Nanobody recognition of a DUF924 domain-containing protein

The surface that the nanobody covers on this DUF924 domain-containing protein from Pseudomonadota is built from helices and neighbouring loops. It mixes aromatic rings with acidic and basic side chains.

The target sequence, possibly one domain of the protein: MTSAIDIPEWNAVLDFWFPERCRPDFDVRSHQEYWVWRMRGGADEEIVARFTETAEAAARDELGHWADDPHGRLALIIALDQFPRSIWRDRPT

The starting nanobody (VHH): QVQLVESGGGLVQVGGSLRLSCVVSGSVSSNNVLGWYRQAPGKRREMVADIFGSGFPYYAGSVKGRFTISRDNAKKTSYLQMNNVKPEDTGVYYCRLLDDTTYWGQGTQVTVSS

This is the structural model for those sequences.
């Protein structure tokens, strides 16, 4: 019986993808730097470490319940579309 | 030619502190990202911290609250202050520069002993 956890499963994804959610000192310049960092693969090792299981579960259709909430749906799109680009960046097809 | 030279590694006792430095030489853009990564034997290299050109820091969850990354843009240097170190912090620590491409230092060994 679980009584203590009210945090949505997808918060970790959204807090990572939108760092301003938890970091009030995140300004326009830092946001641009964060986006460039992600675009150039700077976050790849963190994504692999933290979100591989999430991306795999999303790919297996195991996270469909996330889509019942608008924030969960956004996180699911990120897990389906964006995390695989980092997880498999160096794996040629 | 971009080069990265790490220093400050060594032996440190559990609960202790150590400060790593990385000096960048050569031409780099103002929007580069400096970072620290580490690798234990038999494991893949993992992010410890990155710091943006603006000075905004980003940490791995496992070191948040214990490690502090900083940079001095005039000296083209990044620093990693490691406090309250744990045995799992043992590994080779690499400086990384993300600029036009990714550059790596040669690494400095950190060994946490009891």
């Amino acid at each position: 019986m679980t009584s203590a956890i009210d945090i949505p499963e997808w918060n970790a994804v959204l807090d990572f993808w939108f760092p301003e959610r938890c970091r009030p000192d995140f300004d326009v310049r830092s946001h641009q730097e964060y986006w460039v960092w992600r675009m150039r693969g700077g976050a790849d090792e963190e994504i692999v470490a933290r979100f591989t299981e999430t991306a795999e579960a999303a790919a297996r259709d195991e996270l469909g319940h996330w889509a019942d909430d608008p924030h969960g749906r956004l996180a699911l799109i990120i897990a389906l579309d964006q995390f695989p680009r980092s997880i498999w960046r160096d794996r040629p097809t | 030619q971009v080069q990265l030279v790490e220093s400050g590694g060594g032996l440190v006792q559990v609960g202790g502190s150590l400060r790593l430095s990385c000096v960048v030489s050569g031409s780099v853009s103002s929007n580069n990202v400096l970072g620290w990564y580490r690798q234990a034997p038999g494991k893949r290299r993992e992010m410890v911290a990155d710091i943006f050109g603006s000075g905004f820091p980003y940490y791995a969850g496992s070191v948040k609250g214990r490690f502090t990354i900083s940079r001095d843009n005039a000296k083209k240097t990044s620093y990693l202050q490691m406090n309250n170190v744990k045995p799992e912090d043992t590994g080779v620590y690499y400086c990384r520069l993300l600029d036009d491409t990714t550059y790596w230092g040669q690494g400095t060994q950190v060994t946490v002993s009891s």

All structures and binding outcomes described here come from computational prediction, not from measurement. Residues are numbered sequentially along each chain, without an antibody numbering scheme. Every mutation is in the binder, and each candidate is made from the running best and compared with it. At first that is the starting nanobody, which has no reliable predicted placement on the target.

1. The candidate with G53L and F56L ranks worse. Both mutations put leucine into CDR2, one replacing a flexible glycine and the other an aromatic ring. Neither this candidate nor its parent settles convincingly on the target, so contacts cannot explain the loss or divide it between the mutations.

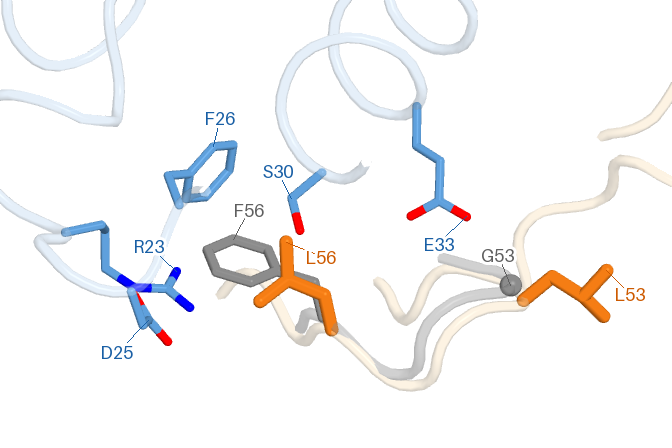
G53L and F56L near target Arg23, Asp25, Phe26, Ser30 and Glu33, with old side chains in gray, new ones in orange and target residues in blue. Here and below, any dashes link polar atoms that lie close in one sampled model; some don't hold up in repeat predictions, and the text doesn't count them.

2. D50F gives a predicted loss. A small acidic side chain at the start of CDR2 becomes a large hydrophobic ring. The binder's position remains uncertain, leaving the cause unknown, and the starting design stays the running best.

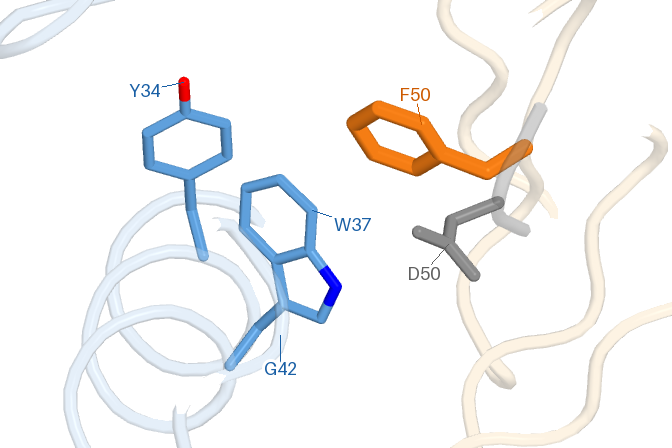
D50F beside target Tyr34, Trp37 and Gly42.

3. G53P ranks better. The binder now takes a defined position, with its new CDR2 proline resting against target Glu33. Glycine allows many backbone conformations and proline few, so the mutation may hold the loop in a shape that suits this helix. The candidate becomes the running best.

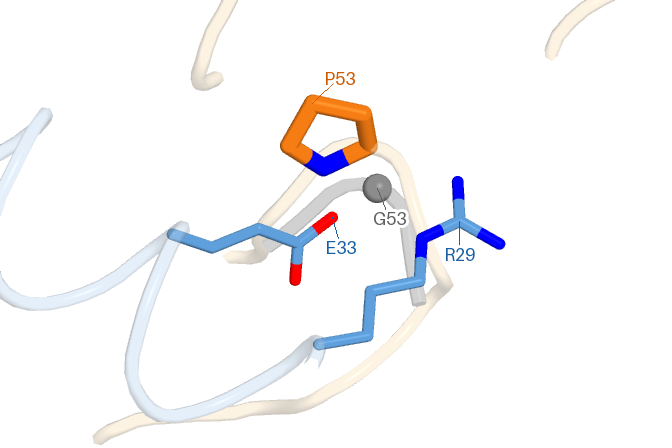
G53P with target Arg29 and Glu33.

4. Together, F56W, R96Q and L98E produce a large predicted loss. In the running best, Phe56 of CDR2 lies against target Asp25, Phe26 and Ser30. In CDR3, Arg96 hydrogen-bonds to the backbone of target Gly42, and Leu98 touches target Trp37 and Arg40. With all three altered, the binder has no dependable placement, and no single mutation can be blamed.

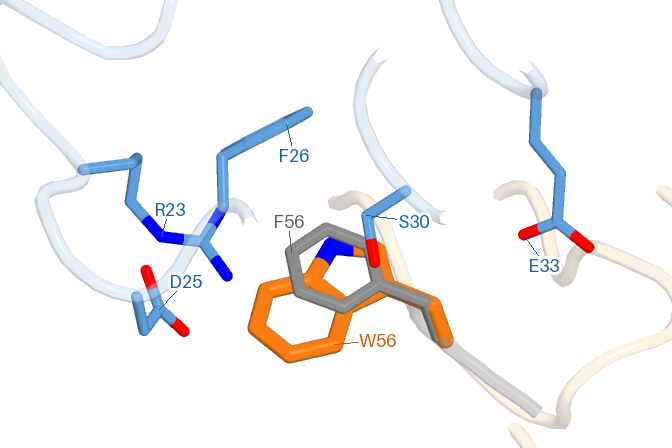
F56W, with the variant laid onto the earlier design's pose, near target Asp25, Phe26 and Ser30.

5. L98F leaves the ranking about level. The CDR3 ring keeps leucine's contacts with target Trp37 and Arg40 and extends to Gly41 and Gly42, while binder Asp100 gains a salt bridge to target Arg40. However, hydrogen bonds disappear between the backbone of binder Asn31 and target Arg40, binder Tyr37 and the target Gly42 backbone, and binder Asp50 and target Trp37. These changes may cancel, and the mutation is not kept.

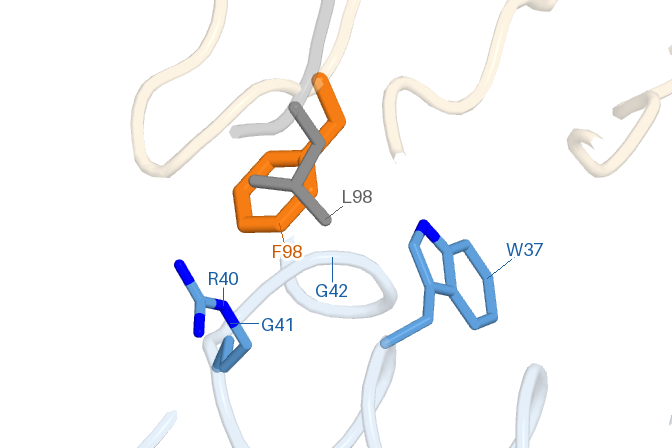
L98F against target Trp37, Arg40, Gly41 and Gly42.

6. With F52Y, the candidate ranks far worse. Phe52 in CDR2 nestles against target Glu33, Tyr34 and Trp37, whereas the tyrosine variant finds no reliable position. Only a hydroxyl has been added, which suggests that this site lacks either the room or a hydrogen-bond partner for it.

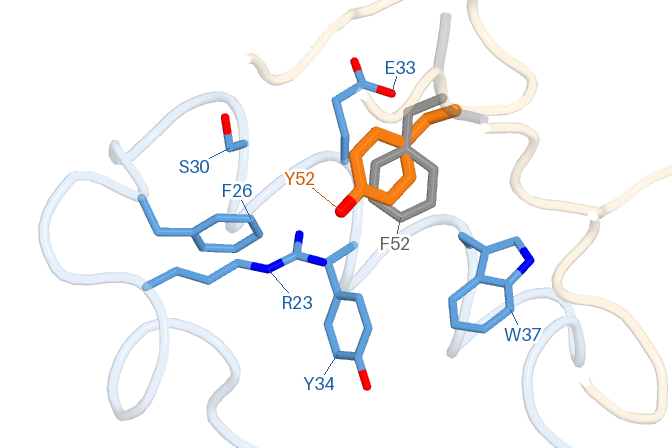
F52Y among target Phe26, Ser30, Glu33, Tyr34 and Trp37.

7. S54D brings a large predicted loss. Ser54 in CDR2 touches target Arg29 and hydrogen-bonds to target Glu33 through both its backbone and its hydroxyl. With aspartate, the modelled complex becomes uncertain. A likely reason is that a hydrogen-bond donor gives way to a negative charge facing another, a cost that the nearby arginine apparently cannot offset.

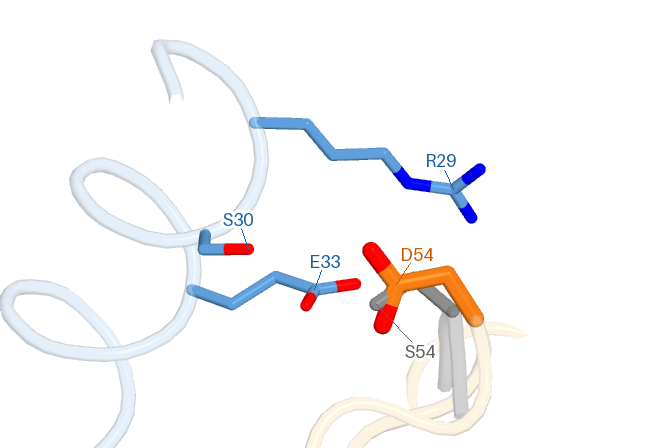
S54D, with the variant laid onto the earlier design's pose, beside target Arg29, Ser30 and Glu33.

8. R96L ranks far worse. Binder Arg96 lies against target Gly42 and donates a hydrogen bond to its backbone. Leucine is shorter, uncharged and unable to make that bond, which may be why the binder no longer has a clear placement.

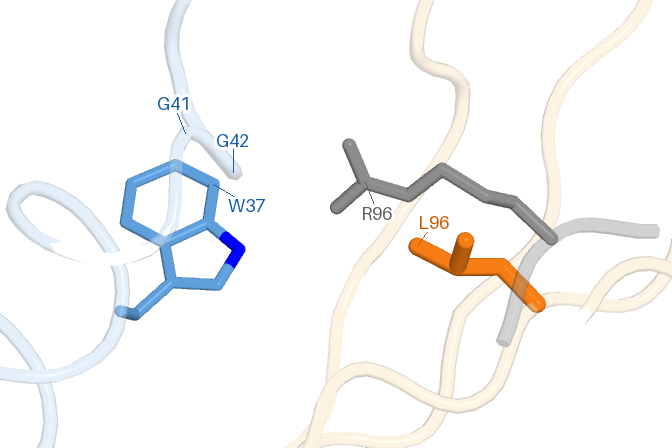
R96L near target Trp37, Gly41 and Gly42.

9. The combination of F52M, F56K and D99F is a large predicted loss. It removes the CDR2 rings that meet target Glu33, Tyr34 and Trp37 and target Asp25, Phe26 and Ser30. Asp99 of CDR3, by contrast, only grazes target Arg40. No trustworthy complex emerges, plausibly because so much aromatic packing is gone, though the three effects cannot be separated.

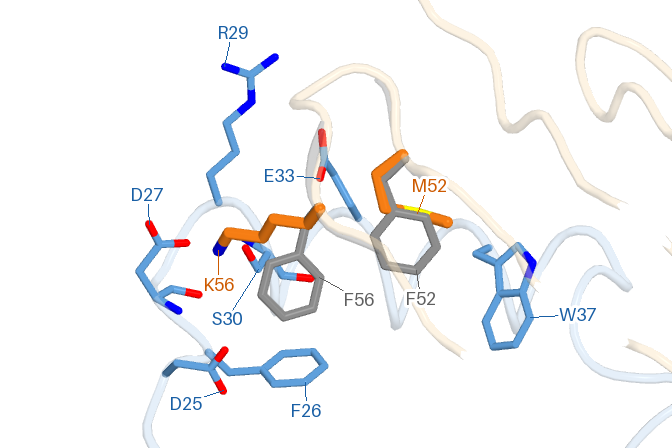
F52M and F56K, with the variant laid onto the earlier design's pose, near target Asp25, Phe26, Ser30, Glu33 and Trp37.

10. R96K makes little difference to the ranking. Lysine preserves the hydrogen bond to the target Gly42 backbone, although its packing there lapses. So do the hydrogen bond from binder Asn31 to target Arg40 and the contacts of binder Asp50 and Leu98 with target Trp37. Set beside the leucine result, this suggests that a long, positively charged donor is what matters. The running best retains arginine.

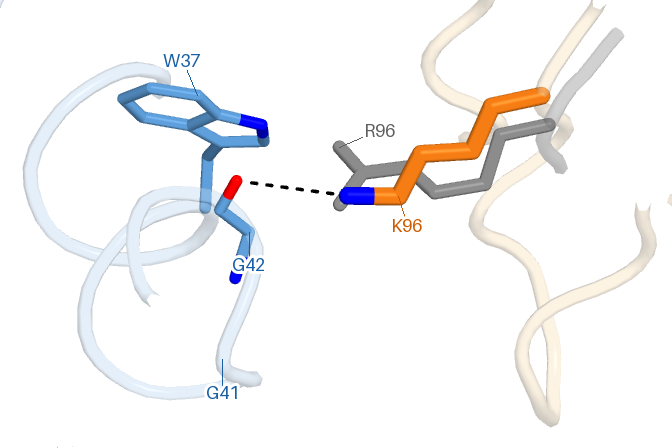
R96K with target Trp37, Gly41 and Gly42.

11. S29P with Y58H yields a predicted gain. Position 29 in CDR1 has no lasting target contact before or after. In CDR2, His58 keeps tyrosine's hydrogen bond to target Glu46 and its contact with Trp37, but gives up packing against Tyr34 and Glu46. The backbone of binder Pro57 now hydrogen-bonds to target Arg23, and binder Lys64 no longer sits near that like charge. At target Arg40, a salt bridge from binder Asp100 replaces the hydrogen bond from binder Asn31. A stiffer CDR1 or a better seated CDR2 could be responsible, and both mutations are carried forward.

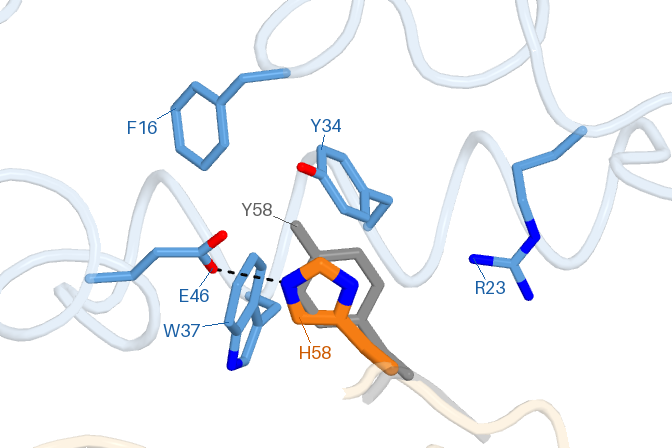
Y58H near target Arg23, Tyr34, Trp37 and Glu46.

12. D50L ranks far worse. Leucine touches target Trp37, as aspartate does, but neighbouring contacts fall away: binder Tyr37 with target Glu45, binder Met47 with target Glu46, and binder His58 with target Trp37. The bulkier, nonpolar side chain seems to unsettle the surrounding framework and CDR2. The earlier loss with phenylalanine is consistent with a preference for a small polar residue here.

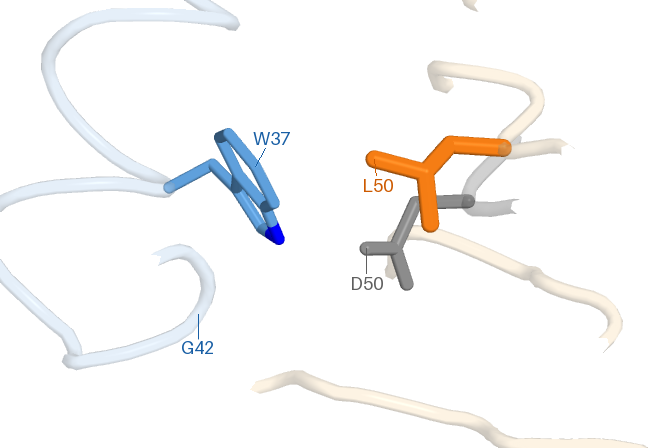
D50L beside target Trp37 and Gly42.

13. The candidate carrying P57A, L98F and T102S ranks better. Ala57 keeps the backbone hydrogen bond to target Arg23, and position 102 in CDR3 still makes no persistent contact. Binder Leu98 by now touches only target Arg40, while Phe98 also covers Trp37, Gly41 and Gly42. The gain comes even though binder His58 leaves target Trp37 and binder Asp50 approaches the like-charged target Glu46. Broader packing may help, but L98F alone was neutral in an earlier design, so the credit cannot be assigned. All three join the running best.

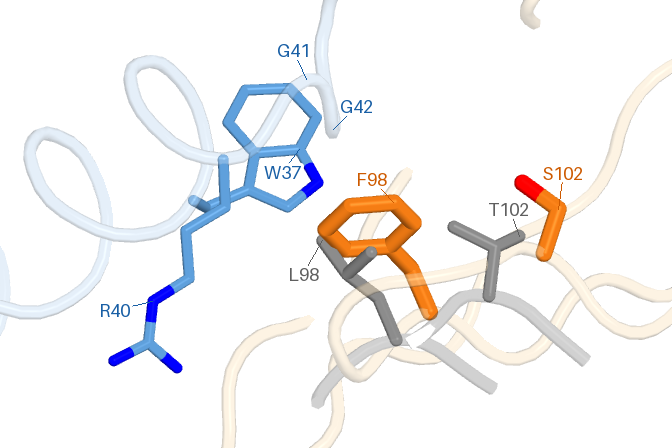
L98F and T102S, shown with target Trp37, Arg40, Gly41 and Gly42.

14. R96Q is a predicted loss. The hydrogen bond to the target Gly42 backbone disappears, and glutamine finds no stable partner on the target. Binder Ser54 gains a hydrogen bond to target Ser30, and binder Asp50 moves away from target Glu46, but these do not compensate. Glutamine can donate hydrogen bonds, so it probably lacks the reach or charge shared by arginine and lysine.

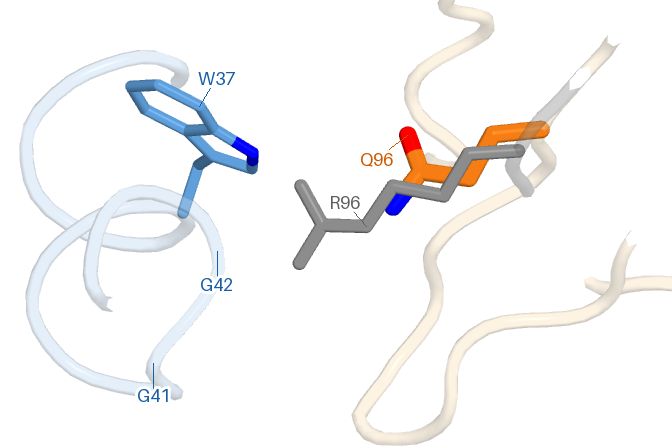
R96Q near target Trp37, Gly41 and Gly42.

15. With S54F comes a large predicted loss. The serine that touches target Arg29 and hydrogen-bonds to Glu33 becomes a bulky ring, and the binder's placement turns unreliable. Aspartate and phenylalanine differ greatly, yet both fare badly, pointing to a need for a small hydrogen-bond donor.

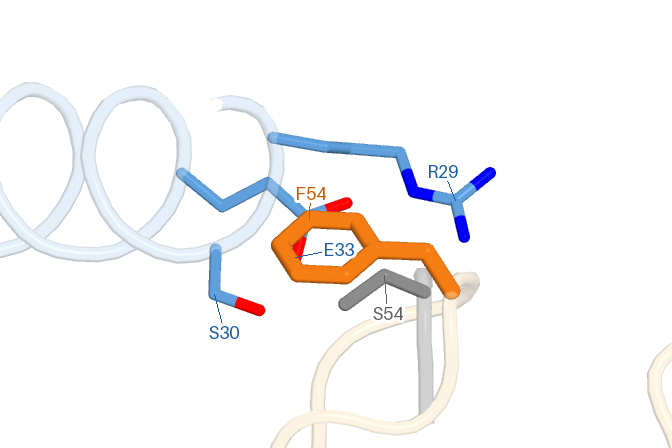
S54F, with the variant laid onto the earlier design's pose, beside target Arg29, Ser30 and Glu33.

16. V33I, F56W and D100Y together rank about the same as the running best. Ile33 in CDR1 touches target Trp37, as valine does. Trp56 keeps phenylalanine's contacts with target Arg23, Phe26 and Ser30, adds Pro19, Asp25 and Tyr34, and hydrogen-bonds to Asp25. Tyr100 stays against target Arg40 but exchanges a salt bridge for a hydrogen bond. Binder His58 also regains target Trp37, and binder Asp50 draws away from target Glu46. The wider contact brings no net predicted benefit, and none of the mutations is kept.

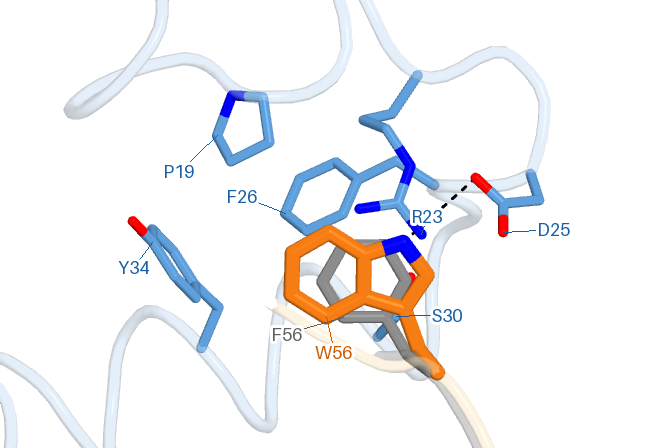
F56W among target Pro19, Arg23, Asp25, Phe26, Ser30 and Tyr34.

17. T101G ranks better. Neither threonine nor glycine at this CDR3 position has a sustained contact with the target, so the contacts do not explain the gain. Glycine may let the loop turn with less strain, although that is conjecture. The mutation is carried forward.

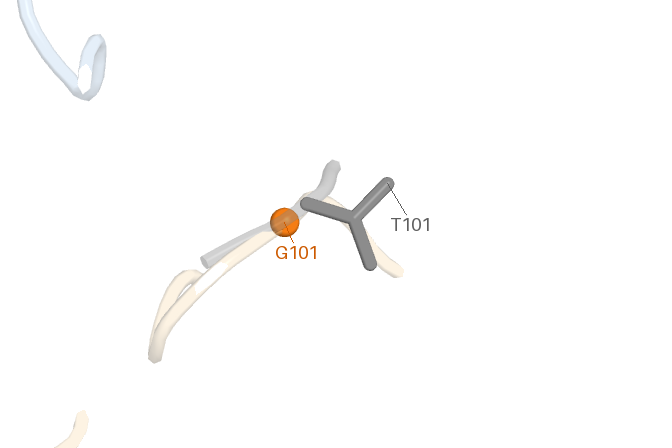
T101G, with no target residue close enough to be drawn.

18. F56R results in a large predicted loss. Binder Phe56 rests against target Arg23, Asp25, Phe26 and Ser30, and with arginine no convincing complex forms. Although target Asp25 offers an opposite charge, the lost ring and the nearby positive Arg23 probably outweigh it. The running best is unchanged.

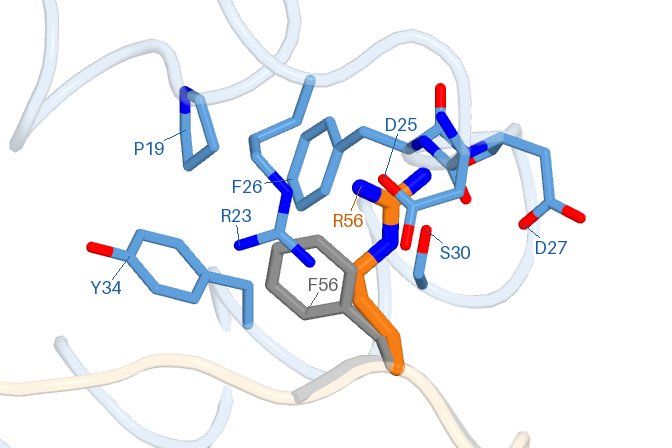
F56R, with the variant laid onto the earlier design's pose, near target Arg23, Asp25, Phe26 and Ser30.

The best design overall is candidate 17, which carries S29P, G53P, P57A, Y58H, L98F, T101G and T102S. It ranks far better than the start, and its interface is predicted with confidence.

Its sequence: QVQLVESGGGLVQVGGSLRLSCVVSGSVPSNNVLGWYRQAPGKRREMVADIFPSGFAHYAGSVKGRFTISRDNAKKTSYLQMNNVKPEDTGVYYCRLFDDGSYWGQGTQVTVSS

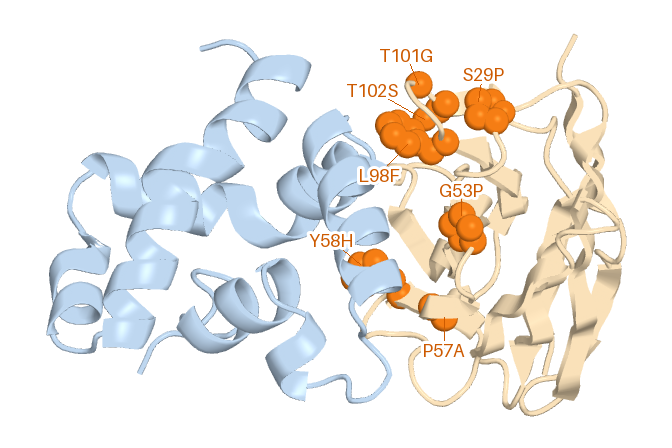
The whole final complex, with the target in pale blue, the binder in pale orange and side chains that differ from the start as orange spheres.

Against this target, the predictions favor a CDR2 that combines aromatic packing with well-placed hydrogen bonds. Binder position 52 suits phenylalanine against target Glu33, Tyr34 and Trp37, while position 53 suits proline, followed by a serine at 54 that bonds to target Glu33. Position 56 appears to need a ring against target Arg23, Asp25, Phe26 and Ser30, with tryptophan tolerated in one combination. The backbone of binder Ala57 bonds to target Arg23, and binder His58 to target Glu46.

In CDR3, the predictions favor arginine or lysine at 96 to reach the target Gly42 backbone, and accept leucine or phenylalanine at 98, the ring spanning target Trp37 and Arg40 through Gly42. Glycine is preferred to threonine at 101, away from the interface. Binder Val33 adds packing on target Trp37. The framework contacts, untested by mutation, are binder Tyr37 against target Glu45, a salt bridge from binder Arg45 to that glutamate, and binder Met47 against target Glu46.

The changes to avoid, by these predictions, are large hydrophobic side chains at binder position 50, an added hydroxyl at 52, an acid or bulky ring at 54, arginine at 56, and shorter uncharged residues at 96.